Nanobody design against a DUF424 family protein

The site on this DUF424 family protein from Thermoprotei poses a mixed chemical problem. Aliphatic side chains and tyrosine rings on its strands and helices lie among polar groups, next to a flexible-looking tail that ends in phenylalanine. A binder has to cover the nonpolar surface while leaving buried polar atoms with hydrogen-bond partners.

Target sequence: MADLYSLKIIKTESSKTVLVCDAELLGKKFTESKGVLDISEEYYGGEIVEEEAVMTELINADYISLVGERSVNLGVKSGMIHPEAVTRISGIPYAIFVNTLF

Starting nanobody sequence: QVQLQESGGGLVQAGGSLKLSCTASGLTSRILAMGWFRQIARKKREFVASIIVATGSTNYLDSVKGRFIISRDDAKNTLYLQMNSLKPEDTAVYYCAAVIPSPDNPAAIEPPYWGQGTQVTVSS

A model of the two together, with the target as the first chain:
Amino acid sequence: MADLYSLKIIKTESSKTVLVCDAELLGKKFTESKGVLDISEEYYGGEIVEEEAVMTELINADYISLVGERSVNLGVKSGMIHPEAVTRISGIPYAIFVNTLF
Amino acid sequence: QVQLQESGGGLVQAGGSLKLSCTASGLTSRILAMGWFRQIARKKREFVASIIVATGSTNYLDSVKGRFIISRDDAKNTLYLQMNSLKPEDTAVYYCAAVIPSPDNPAAIEPPYWGQGTQVTVSS
Repeated sequence: MADLYSLKIIKTESSKTVLVCDAELLGKKFTESKGVLDISEEYYGGEIVEEEAVMTELINADYISLVGERSVNLGVKSGMIHPEAVTRISGIPYAIFVNTLF
Repeated sequence: QVQLQESGGGLVQAGGSLKLSCTASGLTSRILAMGWFRQIARKKREFVASIIVATGSTNYLDSVKGRFIISRDDAKNTLYLQMNSLKPEDTAVYYCAAVIPSPDNPAAIEPPYWGQGTQVTVSS
């Protein structure tokens, strides 16, 4: 059974944004007293891919948003996400990476 | 309402030093990254230096590397830029920028917040 991800890439003239979530989390919303994690298809919905495609796109991204255990783990494994930067809402981890090229 | 306020600009002779500050207020979540940009009249803003809050990782424009030092006081939510060995070409308005998670969806990426800018003038 291959682990699946939703991978969305948004490119402008000056930036590349990569949005990744565990595929099964797409369209879900998690709420706790401290905040809301909204994994909307509008924002995160992209191509359904396996790990290799995600890792390829992470390496030159300017902004990265990762949601879910597997997605966040890929960010940490790639060296783009420091483990201490990972946050959780309702047990679901997420992380954002910002490159120095605003 | 998130606000960034720069200070510390002024007139200085070439070879001199200045220290810029940028204080963030109105925060609803943790700042992810901060940086300094500068703008010379009628040109695009130019990246100067940045710091990633979680790791302390810094990056610099090549022409300022070794002369400028970015730092941050986490307790005060204040970003600094120590500018040494200033040159006339460093003359610009210096802007502070911060990347902060969306209050409505903290995994979502918003455009950076910007300060109003502080003028630095280096005379020859």

All structures and outcomes here come from computational prediction, and real binding may differ. Residues are numbered sequentially along each chain, without an antibody numbering scheme. Each trial mutates the template, meaning the best nanobody so far, and is compared with it.

At the start, the binder's CDR3 runs across target Asp38, Tyr43, Tyr44, Tyr63, Ser65, Tyr94 and Ile96. The other binding loops and the framework mainly meet the target's C-terminal stretch, Val98 to Phe102.

Trial 1 pairs Gly35Asp in CDR1 with Ile52Val in CDR2, and is predicted to bind worse. In the template these positions only graze target Phe102 and Val98, respectively. The variant has no reliable pose. A carboxylate beside an aromatic ring may be costly, but the shortened side chain at 52 could also contribute.

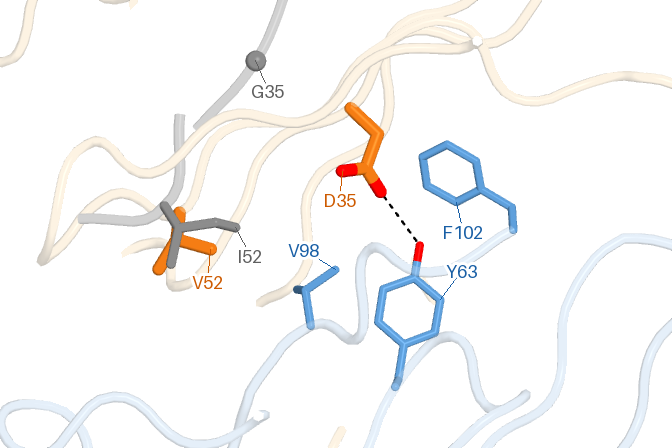
Ile52Val and Gly35Asp near target Tyr63, Val98 and Phe102, with old side chains in gray, new ones in orange and target residues in blue. Dashes in these pictures mark polar contacts in a single prediction; only those that persist from model to model count as bonds in the text.

In trial 2, Leu32Ile in CDR1 and Ile109Met in CDR3 give a design predicted to bind worse. Both original residues rest on target Ile96, and binder Ile109 also contacts target Tyr63 and Ser65 while its backbone hydrogen-bonds to Tyr43. The variant cannot be placed with confidence. Both replacements remain hydrophobic, which suggests that shape matters at one or both positions.

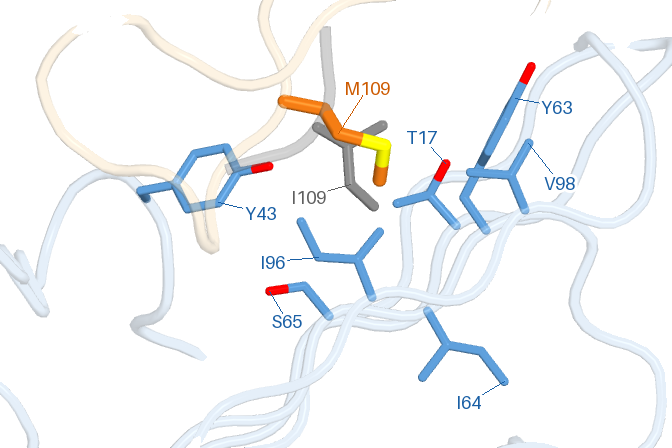
Ile109Met among target Tyr43, Tyr63, Ser65, Ile96 and Val98.

Trial 3 makes Asn105Leu alone in CDR3, and predicted binding is worse. The asparagine lies against target Asp38 and hydrogen-bonds to its backbone. Leucine is similar in size but has no polar side-chain atoms, so loss of that bond plausibly explains why no dependable pose emerges.

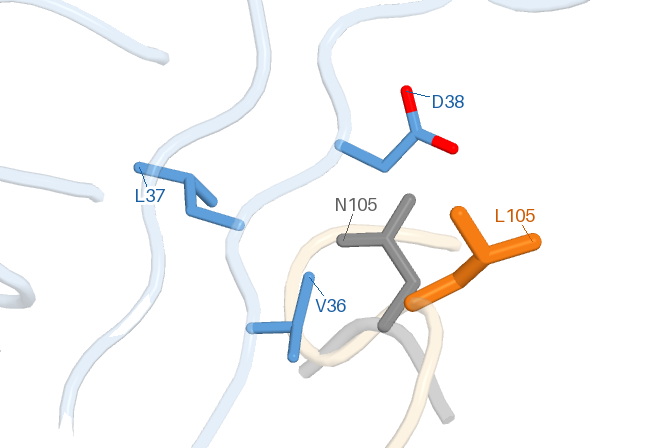
Asn105Leu beside target Val36, Leu37 and Asp38.

Trial 4, Ser50Lys in CDR2 with Asp104Asn in CDR3, is predicted to bind about as well as the template. Serine sits against target Thr100, whereas lysine reaches the backbone of target Asn99 to form a hydrogen bond. Binder Phe37 gains target Leu101, but binder Asn59 loses its hydrogen bond and packing with Thr100. Position 104 only brushes target Val36 either way. Gains and losses appear to cancel, and the template stays.

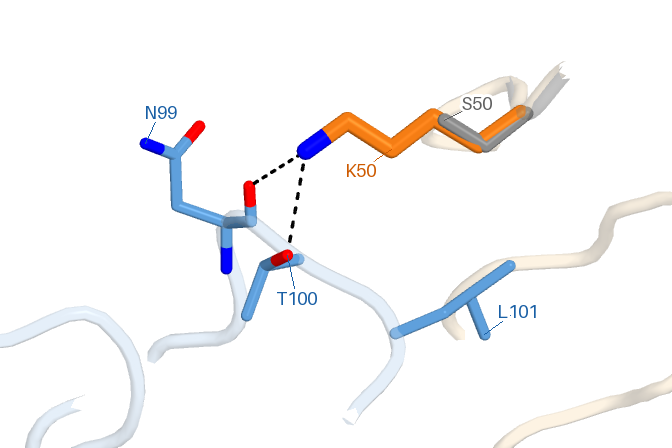
Ser50Lys near target Asn99, Thr100 and Leu101, with the old binder laid onto the new pose.

With Asn105Lys and Ala107Gly, both in CDR3, trial 5 is predicted to bind worse. Besides replacing the amide at target Asp38, it alters an alanine that touches target Tyr94 and hydrogen-bonds through its backbone to target Tyr44 and Ser65. Glycine removes the methyl group and may loosen the loop. The pose is uncertain, with no sign that a lysine near Asp38 compensates.

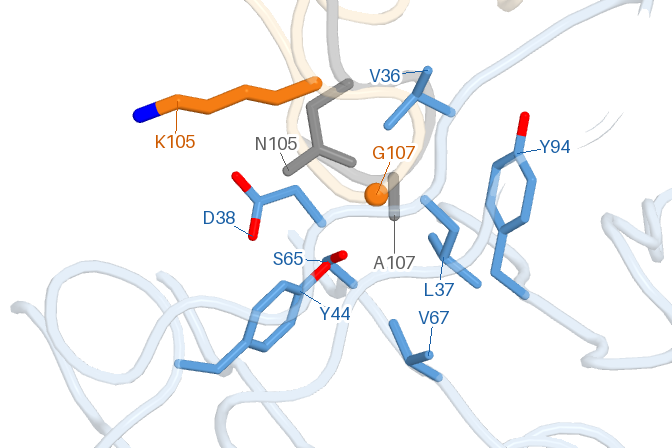
Ala107Gly and Asn105Lys near target Asp38, Tyr44, Ser65 and Tyr94.

Trial 6 combines the CDR3 mutations Val99Tyr and Ala107Glu, and is also predicted to bind worse. Binder Val99 normally fits against target Val98 and Phe102. A tyrosine might crowd that spot, and glutamate brings charge to the alanine's place at target Tyr94. Without a trustworthy pose, either explanation remains open.

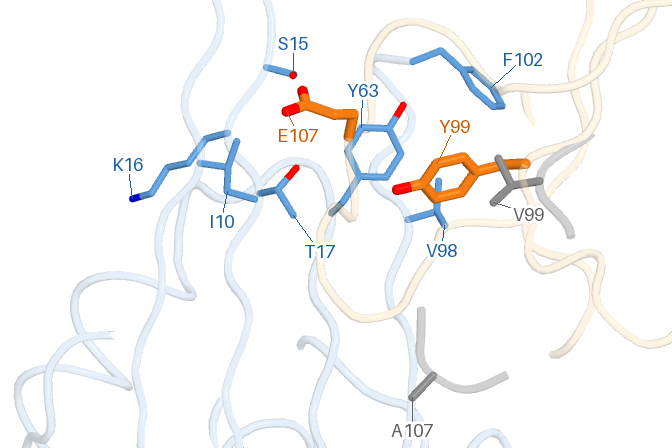
Ala107Glu and Val99Tyr laid onto the earlier design's pose, with target Thr17, Tyr63, Val98 and Phe102.

For trial 7, Thr55Ser in CDR2 and Ala107Asn, the prediction is worse binding. Serine lacks the methyl group of the threonine that contacts target His82, while asparagine puts a larger, polar group by target Tyr94. No convincing pose results, and the two effects cannot be separated.

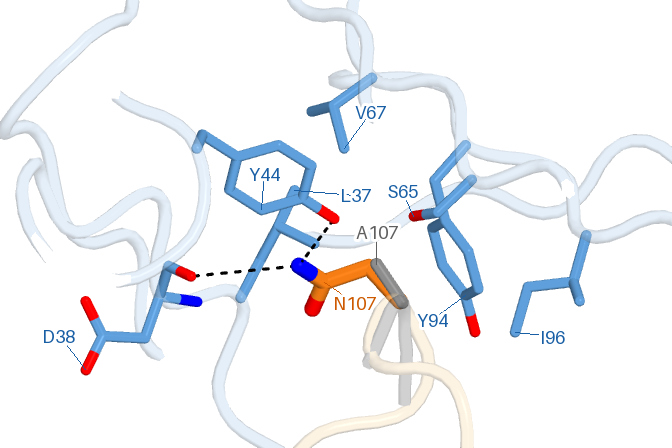
Ala107Asn surrounded by target Leu37, Tyr44, Ser65, Val67 and Tyr94.

Trial 8 introduces Pro106Ile and Ala108Leu in CDR3, and is predicted to bind better. Proline contacts target Ile89 and Tyr94. Isoleucine keeps Tyr94, trades Ile89 for target Val36 and Leu37, and forms a backbone-to-backbone hydrogen bond with Val36, plausibly because it has the amide hydrogen that proline lacks. Leucine at 108 offers target Tyr43 more nonpolar surface than alanine does.

Elsewhere, binder Asn105 gains target Tyr43 and framework Trp114 gains target Phe102. Binder Leu32 leaves target Ile96, and binder Ser50 and Asn59 lose, respectively, packing and a hydrogen bond with target Thr100. Both mutations enter the template.

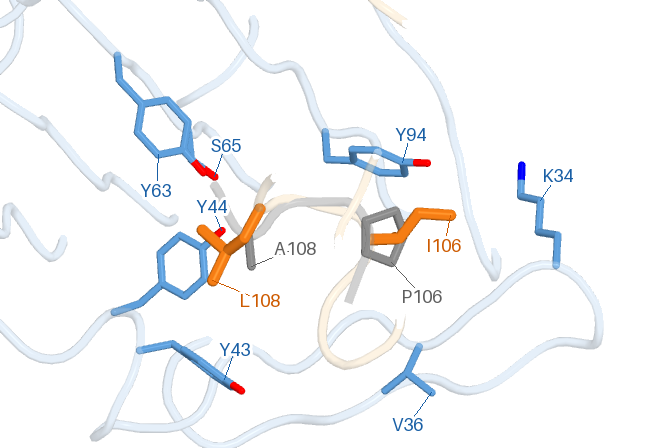
Pro106Ile and Ala108Leu with target Val36, Tyr43, Tyr44 and Tyr94.

In trial 9, Pro101Ser in CDR3 is predicted to bind better. Neither residue makes lasting contact with the target, yet binder Leu32 regains target Ile96 and binder Leu108 adds target Tyr44. The effect is presumably indirect, with a less constrained backbone letting the loop settle. Ser101 is carried forward.

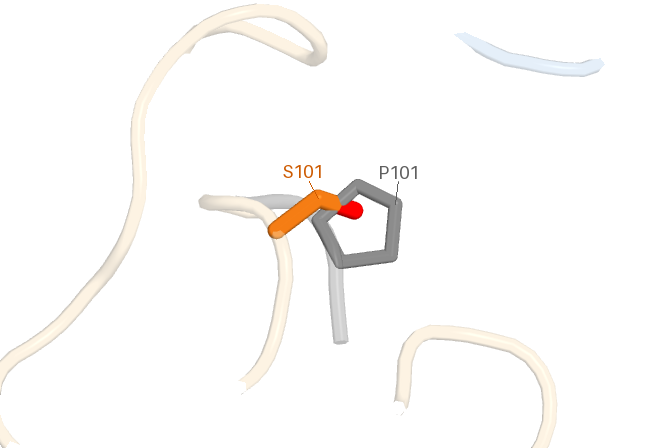
Pro101Ser, with no target residue close enough to be drawn.

Trial 10, Ala33Val in CDR1 with the reversion Ile106Pro, is predicted to bind far worse. Valine reaches target Phe102, where alanine has no stable contact in this template. Proline returns to target Ile89 and Tyr94, giving up target Lys34, Val36 and Leu37 along with the backbone bond to Val36. Binder Ile109 gains a backbone bond to target Tyr63, but binder Phe47 loses target Thr100 and binder Asn105 loses target Tyr43. The broken strand pairing is the likeliest cost.

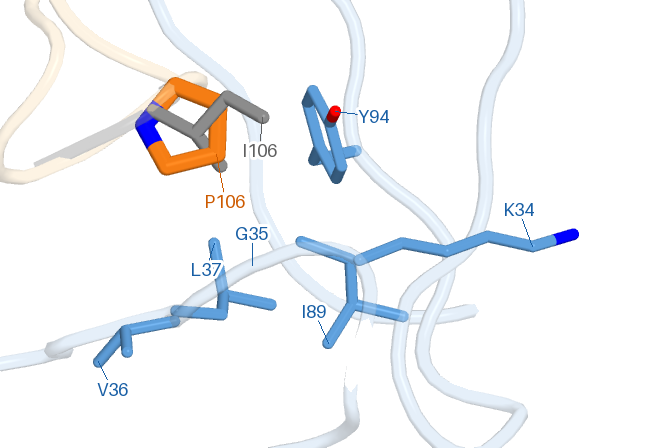
Ile106Pro against target Lys34, Val36, Leu37, Ile89 and Tyr94.

Ser50Glu and Leu108Val make up trial 11, for which predicted binding is worse. Leucine spans target Leu19, Tyr43 and Tyr44, whereas the shorter valine reaches only Tyr43. Glutamate touches target Thr100, which serine in this template does not, and binder Phe47 shifts from Thr100 to Phe102. Other contacts also rearrange, so the reduced coverage at 108 is only one possible cause.

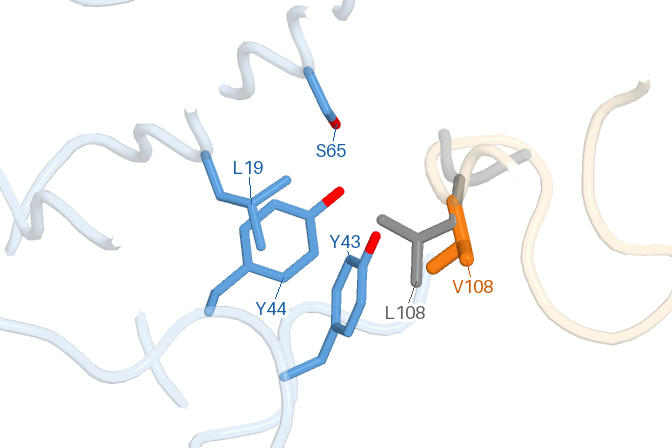
Leu108Val near target Leu19, Tyr43, Tyr44 and Ser65.

Trial 12 brings together Gly35Asn and Ser50Leu, and is predicted to bind worse. Neither position holds a consistent target contact before or after, so the contacts do not explain the result.

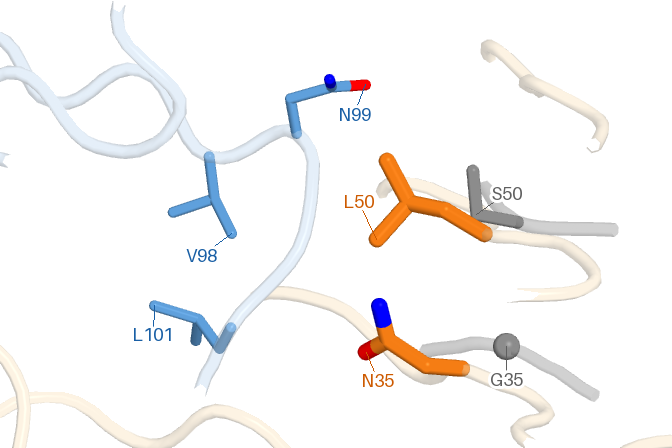
Ser50Leu and Gly35Asn near target Val98, Asn99 and Leu101.

Trial 13, with Ala107Leu and Pro112Leu in CDR3, is predicted to bind worse as well. Leucine at 107 keeps target Tyr94 and adds target Leu37, Tyr44 and Val67, but its backbone bond moves from target Ser65 to Tyr63. Position 112 stays on target Phe102, while binder Asn105 loses target Tyr43. The added bulk may displace the loop, or the proline's rigidity may be missed. Wider contact evidently need not mean a better fit.

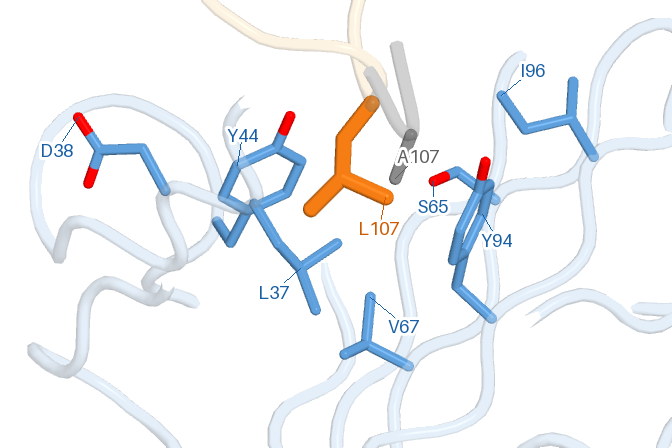
Ala107Leu among target Leu37, Tyr44, Ser65, Val67 and Tyr94.

In trial 14, Ala33Val alone leaves predicted binding essentially unchanged. Valine now touches target Val98, as does binder Ile109, and binder Arg30 hydrogen-bonds to the backbone of target Lys34. These additions bring no clear benefit, and the template keeps alanine. The result points to Ile106Pro as the main cause of the drop in trial 10.

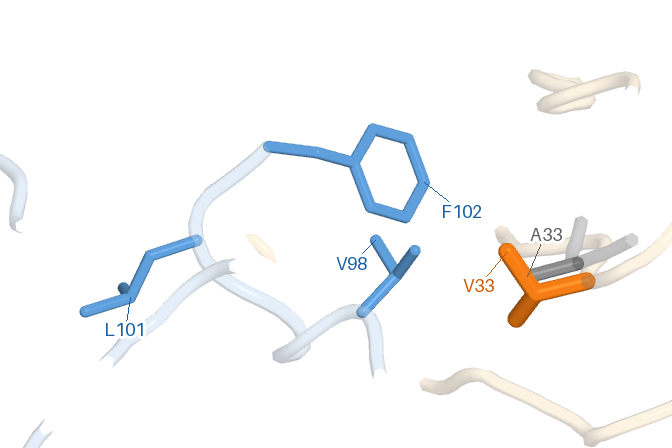
Ala33Val beside target Val98, Leu101 and Phe102.

Trial 15 makes Leu108Arg and Ile109Asp, and is predicted to bind far worse. The leucine covers target Leu19, Tyr43 and Tyr44, and the isoleucine covers target Tyr63 and Ile96. No reliable pose remains, probably because burying charged groups on this largely nonpolar patch costs their hydration with little return.

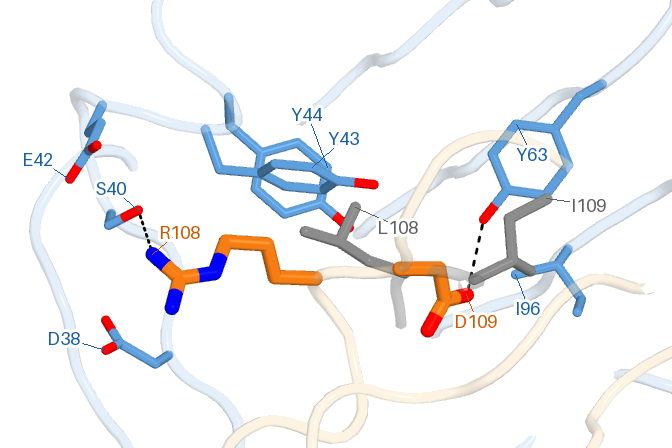
Leu108Arg and Ile109Asp near target Asp38, Tyr43, Tyr44, Tyr63 and Ile96.

With Gly35Ile and Thr55Leu, trial 16 is predicted to bind better. Where glycine has no steady contact, isoleucine meets target Thr100 and Phe102. Leucine retains the threonine's contact with target His82 and extends to the helix residues Glu84 and Ala85. Binder Ile106 loses target Lys34. Both new side chains plausibly bury more surface, though their shares are unknown, and both join the template.

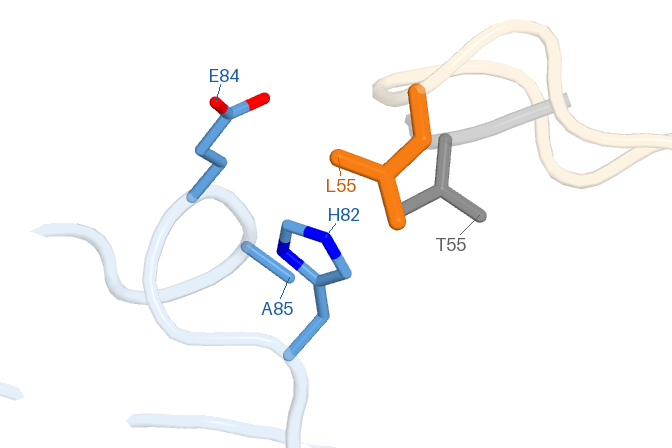
Thr55Leu against target His82, Glu84 and Ala85.

For trial 17, Ala107Tyr with Pro112Val, predicted binding is far worse. The template's alanine sits against target Tyr94 with its backbone bonded to target Ser65, and its proline rests on target Phe102. The variant has no dependable pose. A ring may be too large at 107, and valine may hold the loop less firmly than proline.

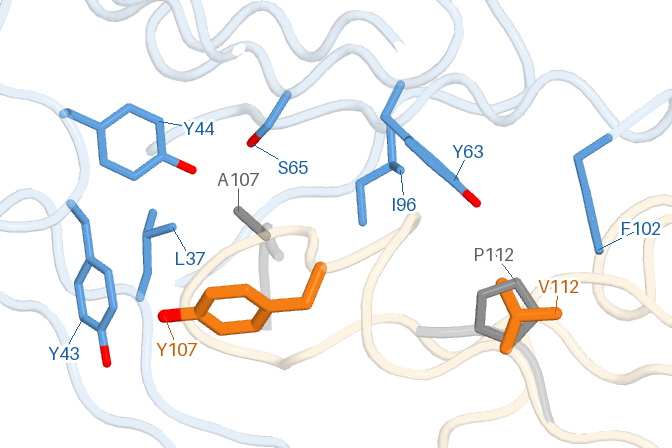
Ala107Tyr and Pro112Val laid onto the earlier design's pose, with target Tyr44, Tyr63, Ser65 and Phe102.

Trial 18 combines Ile52Phe with Ala107Arg and is likewise predicted to bind far worse. Binder Ile52 only skims target Thr100, while arginine puts length and charge into the alanine's site by target Ser65 and Tyr94. The pose is unresolved. Crowding at 107 would fit the earlier enlargements there, although the phenylalanine could also interfere.

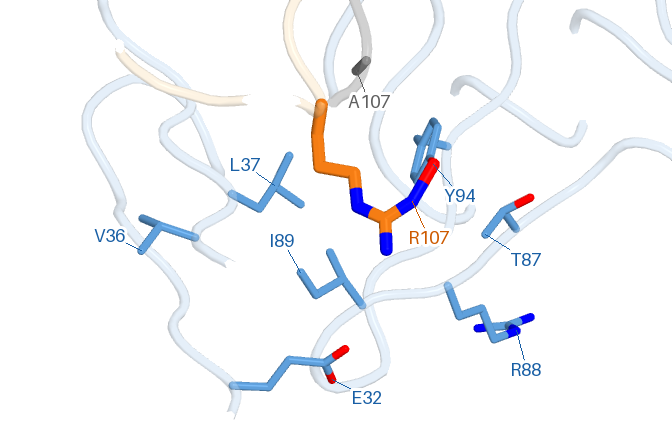
Ala107Arg near target Val36, Leu37, Ile89 and Tyr94.

In trial 19, Ile35Val and Pro112Gln yield a design predicted to bind far worse. Both original residues contact target Phe102, and the isoleucine also touches target Thr100. Trimming one and making the other polar may weaken the enclosure of that ring, but there is no confident pose to confirm it.

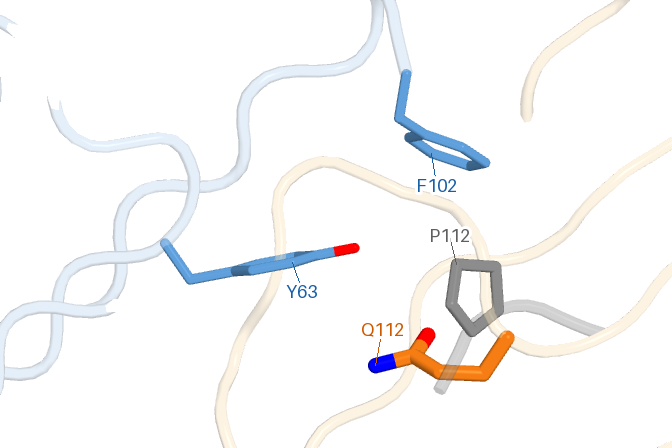
Pro112Gln laid onto the earlier design's pose, beside target Tyr63 and Phe102.

The best design is the template from trial 16, carrying Gly35Ile, Thr55Leu, Pro101Ser, Pro106Ile and Ala108Leu. It is predicted to bind far better than the starting nanobody, and its interface is modelled with confidence.

Final nanobody sequence: QVQLQESGGGLVQAGGSLKLSCTASGLTSRILAMIWFRQIARKKREFVASIIVALGSTNYLDSVKGRFIISRDDAKNTLYLQMNSLKPEDTAVYYCAAVISSPDNIALIEPPYWGQGTQVTVSS

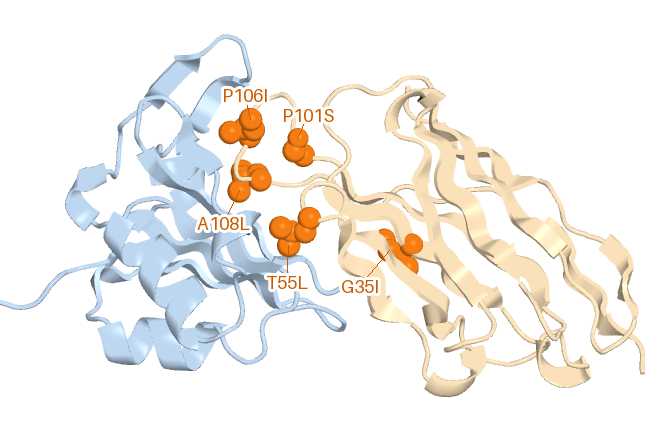
The final complex, with the target in pale blue, the binder in pale orange and side chains that differ from the start as orange spheres.

The predictions favor a CDR3 that combines hydrogen bonds with closely fitted aliphatic side chains. Binder Asn105 supplies an amide for the backbone of target Asp38. Position 106 suits a hydrophobic residue such as isoleucine, whose backbone can pair with target Val36. Alanine at 107 fits by target Ser65 and Tyr94, leucine at 108 covers target Tyr43 and Tyr44, and isoleucine at 109 covers target Tyr63 and Ile96. Serine is preferred to proline at binder position 101, apparently through loop shape.

Around the target's tail, the predictions favor nonpolar packing, with binder Ile35, Phe37, Val99, Pro112 and Trp114 gathered on Phe102. Binder Phe47 and Ser50 meet target Thr100, and binder Leu55 reaches target His82, Glu84 and Ala85.

The changes to avoid, by these predictions, are proline at binder position 106, loss of the amide at 105, and charges at 108 and 109 together. Every design that replaces binder Ala107 or Pro112 is also predicted to bind worse, though always with a second mutation, so the case for keeping them is consistent but indirect.